# Recognizing a loop-rich surface of 7-carboxy-7-deazaguanine synthase

A surface made largely of loops poses a mixed chemical problem. Nonpolar side chains lie among exposed backbone groups and charges, and a partner must cover the former without leaving the latter stripped of water and unpaired. This site on bacterial 7-carboxy-7-deazaguanine synthase is such a surface, with short stretches of helix and strand among its loops.

Target sequence: MVLRITEIFHSLQGESTTVGLPTVFVRLTGCPLRCGYCDTAYAFKGGTRLTLQDILDKVRSYGCMRVCVTGGEPLAQPGCIDLLRLLCDEGFAVSLETSGALDIAEVDPRVLVVMDLKTPDSGECAKNRMENLAVLKPSDQIKFVLCSRADYEWARACLKEHTLETRFHVLFSPSWNELNPAMLAEWILEDRLSVRFQLQLHKILWNDAAGR

Starting minibinder, 71 residues: SLDGLTEEEVKERIREWLEFYRPYYPDFTEDEVRELFNFMVRKADESKSFMEFREDFPFFLWEFIEEVRRR

Backbone model:
């Protein structure tokens, strides 16, 4: 018995460099952060206890070889490390979505990490673990969810301070209903940033249903 | 002991895990951190196995953080 699971489901990846690809999502229960823009609050509590084998069997039932481990905060559960390794060993293409508050050093290097850097407007910026930048791989992704011009300027300063544009794949996403996407796109172009502008695909597809 | 670990070995693992989760309680006073450690020692003593305690540790932490926030 290893992990508390909120849901396992098959859908399209809504974000990252793999956006639009069919993916099986494994959502682990529990998140200590309360970001203002979080749309997965339903994953904070509850969940079902599943063994690693139970999870693997469910994932295999979908016939899709791409798996995204997410949550809450999946790294908060110690068995997450074991799950990631198991899925990689079984031949899946595995990604991990994490807030970046916890140490990621034990994550299997075969896993594609998508790590948030929390902005000031998130209310959780102080919980960023900047030491994780030394552990990430060039193939990994850093995501900023931007709520305002002030967040944009903060993120831009962060890019320069840590040379992120040349080290990793960097994603800028406008916070749904808080930042005009066209404005963010123009700012990126004006400042000639080497970042990926990204809308959340599920918000586009399910606009009214995605009000989570 | 749990699964052949001594009390001191369990306490050392608790210290290591609390350090891992440190970002989640950055504003706890020294007294609150000490209280959290003692709470986790009690939870270890109540657990059936070390693996069960390890698996439940983050959920015990959330329980404790919520308790402190209510004060």
């Amino acid at each position: 018995m290893v992990l508390r699971i909120t849901e396992i489901f098959h859908s399209l990846q809504g974000e990252s460099t793999t956006v639009g690809l069919p993916t099986v999502f494994v959502r682990l229960t529990g998140c200590p952060l309360r970001c203002g823009y979080c749309d997965t609050a339903y994953a904070f509590k509850g969940g079902t206890r599943l063994t690693l084998q139970d999870i693997l069997d469910k994932v295999r039932s979908y016939g899709c070889m791409r798996v995204c481990v997410t949550g809450g905060e999946p790294l908060a559960q110690p068995g997450c490390i074991d799950l990631l390794r198991l899925l990689c060993d079984e031949g899946f293409a595995v990604s991990l979505e994490t807030s970046g508050a916890l140490d990621i050093a034990e994550v299997d290097p075969r896993v594609l990490v998508v790590m948030d850097l929390k902005t000031p407007d998130s209310g959780e910026c102080a919980k960023n673990r900047m030491e994780n930048l030394a552990v990430l791989k060039p193939s990994d992704q850093i995501k900023f969810v931007l709520c305002s011009r002030a967040d944009y300027e903060w993120a831009r300063a962060c890019l320069k301070e840590h040379t992120l544009e040349t080290r990793f794949h960097v994603l800028f996403s406008p916070s749904w209903n808080e930042l005009n996407p066209a404005m963010l796109a123009e700012w990126i172009l004006e400042d000639r940033l080497s970042v990926r502008f990204q809308l959340q695909l599920h918000k586009i597809l399910w606009n009214d249903a995605a009000g989570r | 002991s749990l699964d052949g670990l001594t009390e001191e070995e369990v306490k050392e693992r608790i210290r290591e895990w609390l350090e891992f989760y440190r970002p989640y309680y950055p504003d706890f006073t020294e007294d609150e951190v000490r209280e959290l450690f003692n709470f986790m020692v009690r939870k270890a003593d109540e657990s059936k196995s070390f693996m069960e305690f390890r698996e439940d540790f983050p959920f015990f932490l959330w329980e404790f953080i919520e308790e402190v926030r209510r004060r």

All structures and binding effects here are computed rather than measured. Each variant makes one change to the best design so far, called the reference.

## Helix 3 and the target's prolines

Swapped into the starting design, the W62F change boosts predicted binding. In binder helix 3, tryptophan rests against target C31, P32 and A76. Phenylalanine keeps these neighbours and also reaches target G30, which suggests that the smaller ring settles more closely against the loop. This variant becomes the reference.

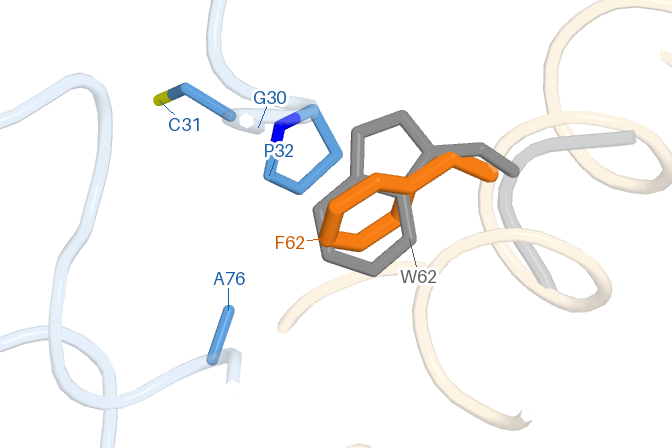
W62F beside target G30, C31, P32 and A76, with the old side chain in gray, the new one in orange and target residues in blue. Each close-up shows one of several predicted models, with close polar atoms joined by dashes; a bond that most other predictions lack is treated as absent in the text.

With the new reference as the baseline, E55Q leaves predicted affinity about level. The helix 3 glutamate touches target V2 and hydrogen-bonds to its backbone. Glutamine does the same and also meets target M1, so the bond appears not to need a charge. The reference keeps E55.

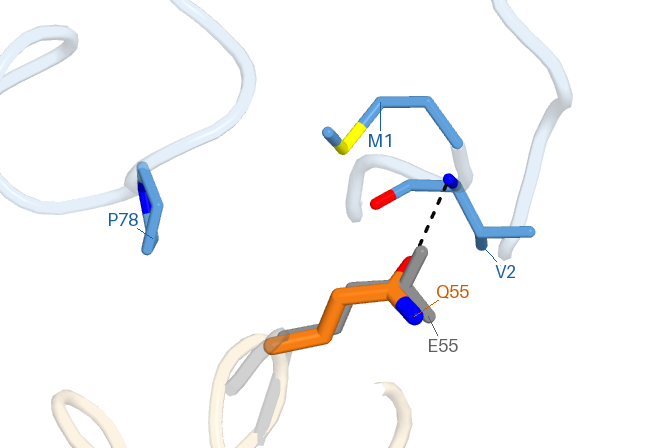
E55Q with target M1, V2 and P78.

The computed verdict on R54I is weaker binding, and the change is dropped. Both side chains lie against target P78 from helix 3, and in the variant binder W17 reaches that proline too. These contacts do not explain the loss.

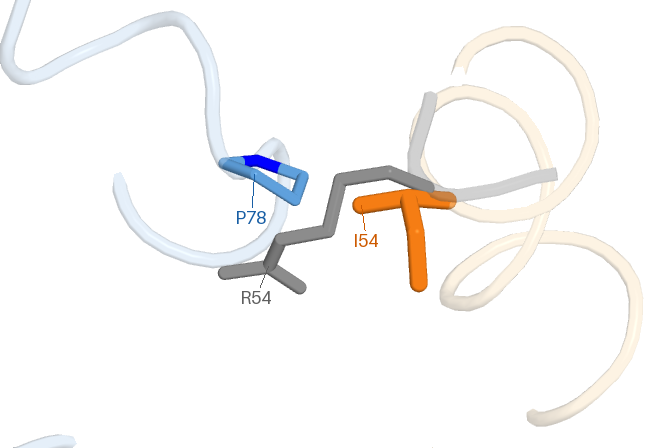
R54I next to target P78.

When you put P58M into the binder, predicted affinity falls sharply. The helix 3 proline nestles against target A76 and P78, whereas the methionine variant cannot be placed on the target with confidence. A compact ring may fit where a long side chain lacks room. P58 stays.

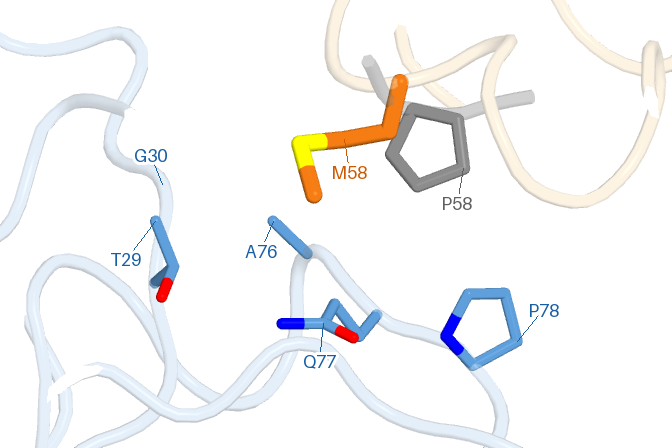
P58M among target T29, G30, A76, Q77 and P78.

The F62V variant, built from the reference, is predicted to be the weaker binder. Phenylalanine spans target G30, C31, P32 and A76, but valine reaches only P32, and binder Y24 also loses touch with target L33. Valine is probably too short to cover a patch that either aromatic residue can lie across, so F62 is retained.

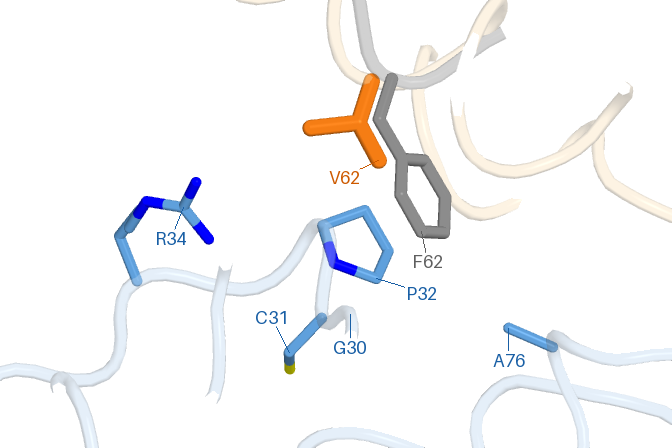
F62V with target G30, C31, P32, R34 and A76.

## The rim and the binder's loops

Introduced into the reference, M51Q does not appreciably alter modelled binding. This helix 3 methionine has no lasting contact with the target, and glutamine only grazes target M1, apparently too lightly to matter. The change is not kept.

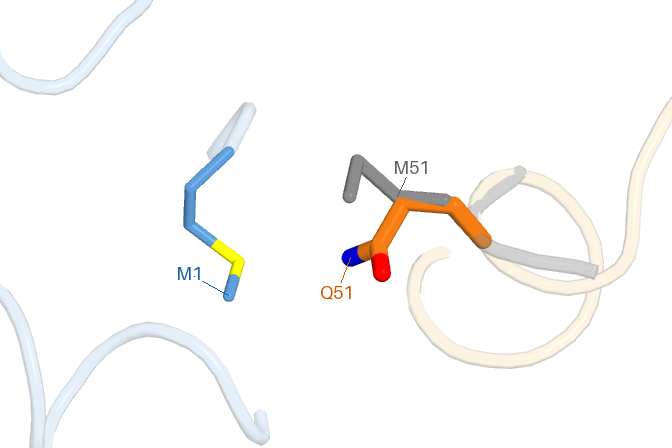
M51Q near target M1.

Relative to the reference, P26N raises predicted affinity. In the loop after binder helix 1, proline leans on target K127. Asparagine instead forms a hydrogen bond to the backbone of target A126. The gain plausibly comes from giving that backbone a polar partner, although removing proline's constraint may also help the loop adjust. The reference now carries W62F and P26N.

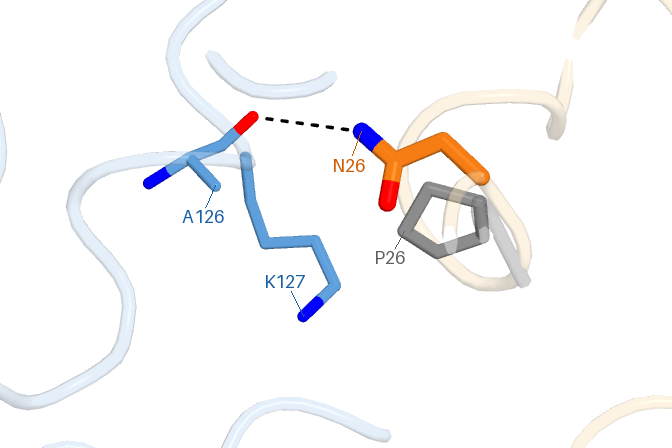
P26N beside target A126 and K127.

For S1G, the verdict is steady predicted binding. Neither serine nor glycine at the binder's amino terminus holds a contact with the target, so the lost hydroxyl has no evident role there. The reference stands.

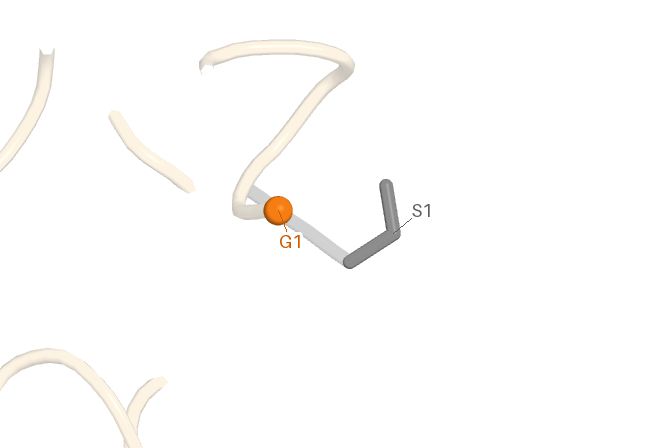
S1G, with the old binder laid onto the new pose and no target residue close enough to draw.

## The contact faces of helices 1 and 3

When Y24S goes into the binder, expected affinity falls. The helix 1 tyrosine bridges target loops, touching P32 and L33 in one and A101 and L102 in another. Serine retains only P32, and binder E55 stops resting against target M1 and V2. A hydroxyl alone seems a poor substitute for a broad ring on this nonpolar patch, and Y24 stays.

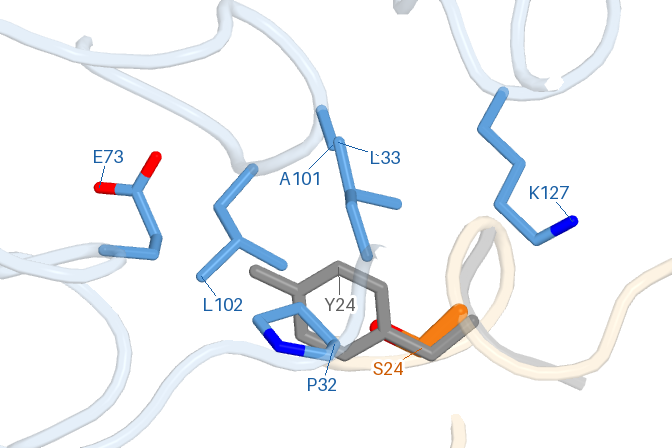
Y24S with target P32, L33, E73, A101, L102 and K127.

Built from the reference, the D56F variant is by far the weaker binder in the prediction. The helix 3 aspartate forms salt bridges with target R4 and R49, and with phenylalanine no reliable bound arrangement emerges. The ring cannot pair with the arginines and may also crowd them, but this variant does not separate lost charge from added bulk. D56 is retained.

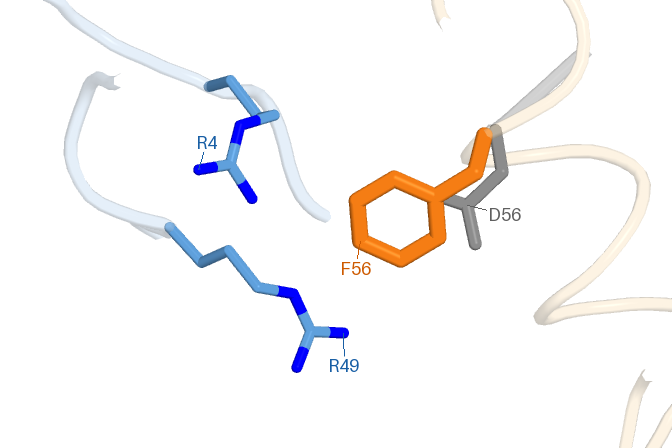
D56F facing target R4 and R49.

Placed in the reference, R54H leaves computed binding essentially unaltered and is not adopted. Histidine touches target P78, as arginine and isoleucine both do. Since only isoleucine is penalized, this helix position may prefer a polar side chain with a flat end group, or disfavor branching next to the backbone.

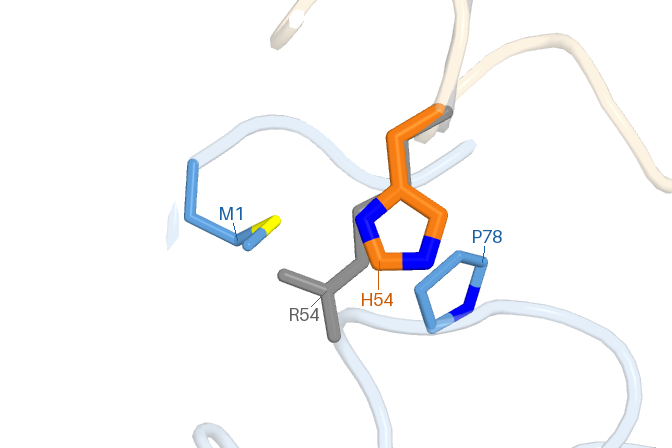
R54H with target M1 and P78.

## Helices 2 and 3 away from the contact face

Against the reference, F60H keeps predicted affinity at baseline. Although position 60 lies in helix 3 beside interface residues, neither ring engages the target consistently. Successive side chains in a helix point in different directions, so neighbours in sequence can have quite different roles. F60 remains.

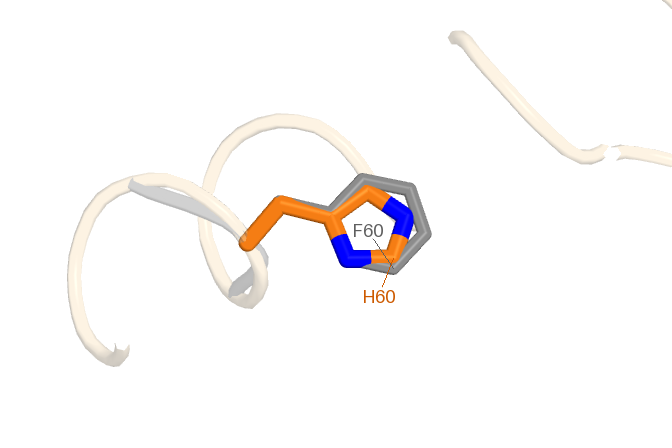
F60H in binder helix 3, with no target residue near enough to show.

The modelled verdict on E46Q is no real difference in binding. Neither the helix 2 glutamate nor its neutral counterpart has a stable partner on the target, which probably explains why the charge is dispensable. The change is set aside.

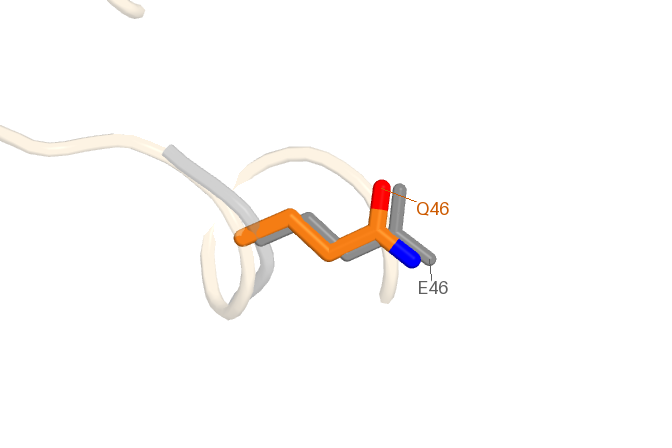
E46Q in binder helix 2, with no target residue in drawing range.

When you put F39R into the binder, predicted affinity holds. Replacing an aromatic ring with a cation is chemically drastic, but neither residue at this helix 2 position maintains contact with the target. The result does not establish that the binder's own fold is equally stable. The reference keeps F39.

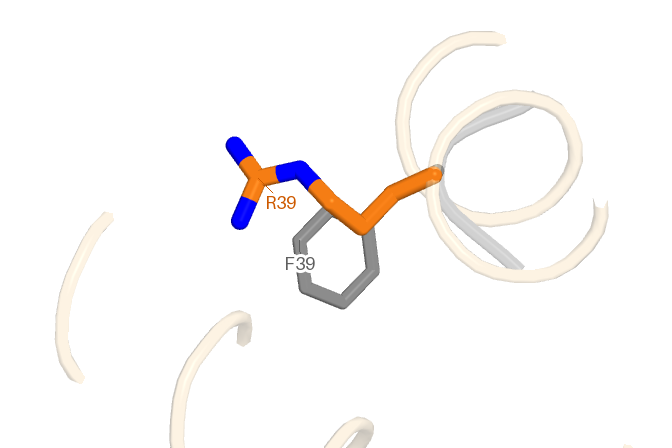
F39R in binder helix 2, with the target too distant to draw.

## Helix 1 and the patch around target A76

The Y21I variant, made from the reference, is predicted to bind far more weakly. The helix 1 tyrosine sits against target A76 and L102 and hydrogen-bonds to the A76 backbone. Isoleucine preserves the nonpolar contacts but cannot make that bond. Elsewhere, binder N26 loses its bond to target A126 and binder E55 parts from target M1, while binder P58 gains contact with target Q77. Tyrosine may therefore help set the position of the whole binder, though the roles of its ring and hydroxyl are not separated. Y21 stays.

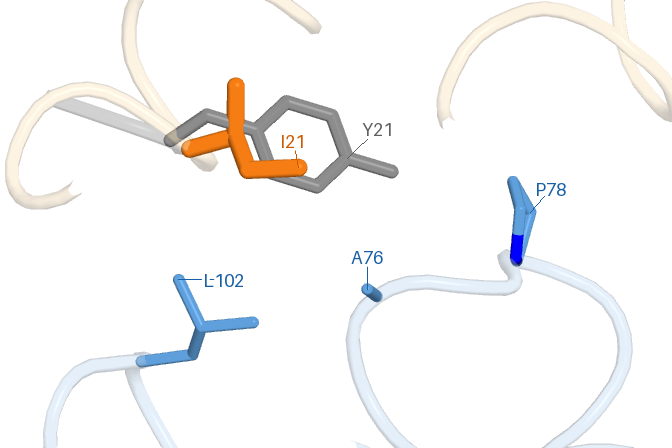
Y21I beside target A76, P78 and L102.

Swapped into the reference, R13K makes little difference to expected binding. The change conserves a positive charge at a helix 1 position where neither residue has a persistent target contact. Binder E55 loses touch with target M1 at no apparent cost, and the reference is unchanged.

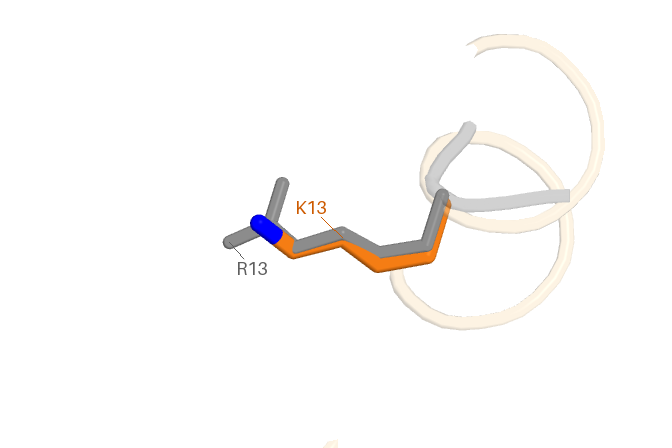
R13K in binder helix 1, with no target residue close enough to appear.

With the reference as the baseline, V10I keeps computed affinity about the same and is not carried forward. Neither branched side chain engages the target steadily from this part of helix 1. The contact between binder E55 and target M1 again disappears, further suggesting that it contributes little.

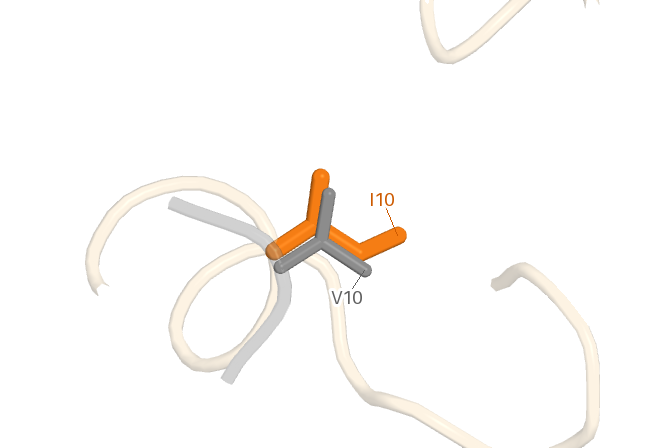
V10I in binder helix 1, with no target residue nearby to draw.

The predicted verdict on P58Y is much weaker binding. Tyrosine keeps proline's contact with target A76, gives up target P78, and instead touches and hydrogen-bonds to target Q77. New salt bridges join binder E55 to target R49 and binder R69 to target E124. However, E55 loses its contact with target M1 and its bond to the target V2 backbone, and binder F59 separates from Q77. Together with the methionine result, this suggests that extra bulk here, or the loss of proline's shape, disturbs the fit by more than new polar contacts can repay. P58 is retained.

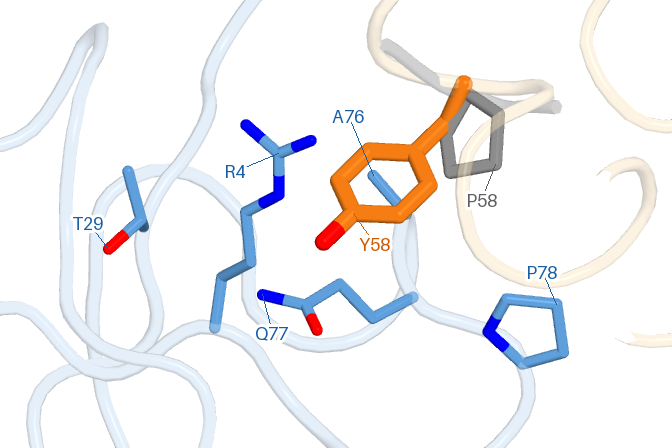
P58Y among target R4, T29, A76, Q77 and P78.

## The interface as a whole

The best design carries W62F and P26N, and it is predicted to bind far better than the starting design, with a confidently modelled interface.

Final sequence: SLDGLTEEEVKERIREWLEFYRPYYNDFTEDEVRELFNFMVRKADESKSFMEFREDFPFFLFEFIEEVRRR

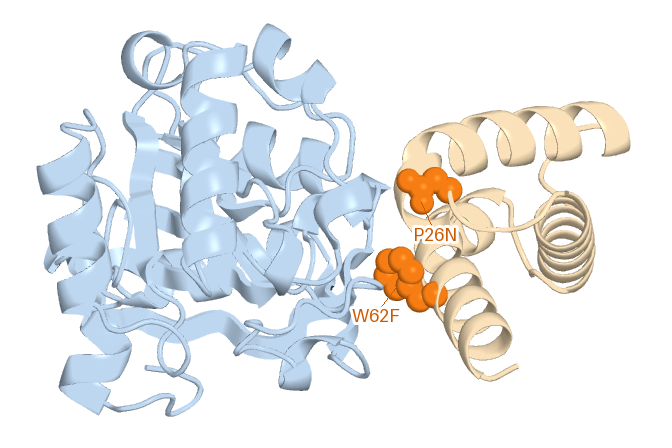
The whole final complex, with the target in pale blue, the binder in pale orange and the side chains changed by W62F and P26N as orange spheres.

The predictions favor aromatic cover for the target's nonpolar patches. At binder position 62, phenylalanine suits the target's G30 to P32 loop better than either tryptophan or valine. Binder Y24 spans target P32, L33, A101 and L102, and binder Y21 combines packing with a hydrogen bond to the backbone of target A76. Against target A76 and P78, the compact proline is strongly preferred at binder position 58. Binder F20, P23 and F59 extend the nonpolar surface, although no variant tests them.

Among polar groups, the predictions favor those with a specific partner: aspartate at binder position 56 for target R4 and R49, and asparagine at position 26 for the backbone of target A126. Binder position 55 accepts glutamate or glutamine, and position 54 accepts arginine or histidine. In the final model, binder E66 also forms salt bridges with target R34 and K45, and binder R69 bonds to the backbone of target P32. Binder R69 and R70 lie near like charges, target K127 and K45 respectively, with effects that remain untested.

The changes to avoid, on these predictions, are small or aliphatic replacements for the binder's rings at 21, 24 and 62, large side chains at 58, a bulky nonpolar residue at 56 and isoleucine at 54. The changes tried away from the contact surface leave predicted binding about where it is.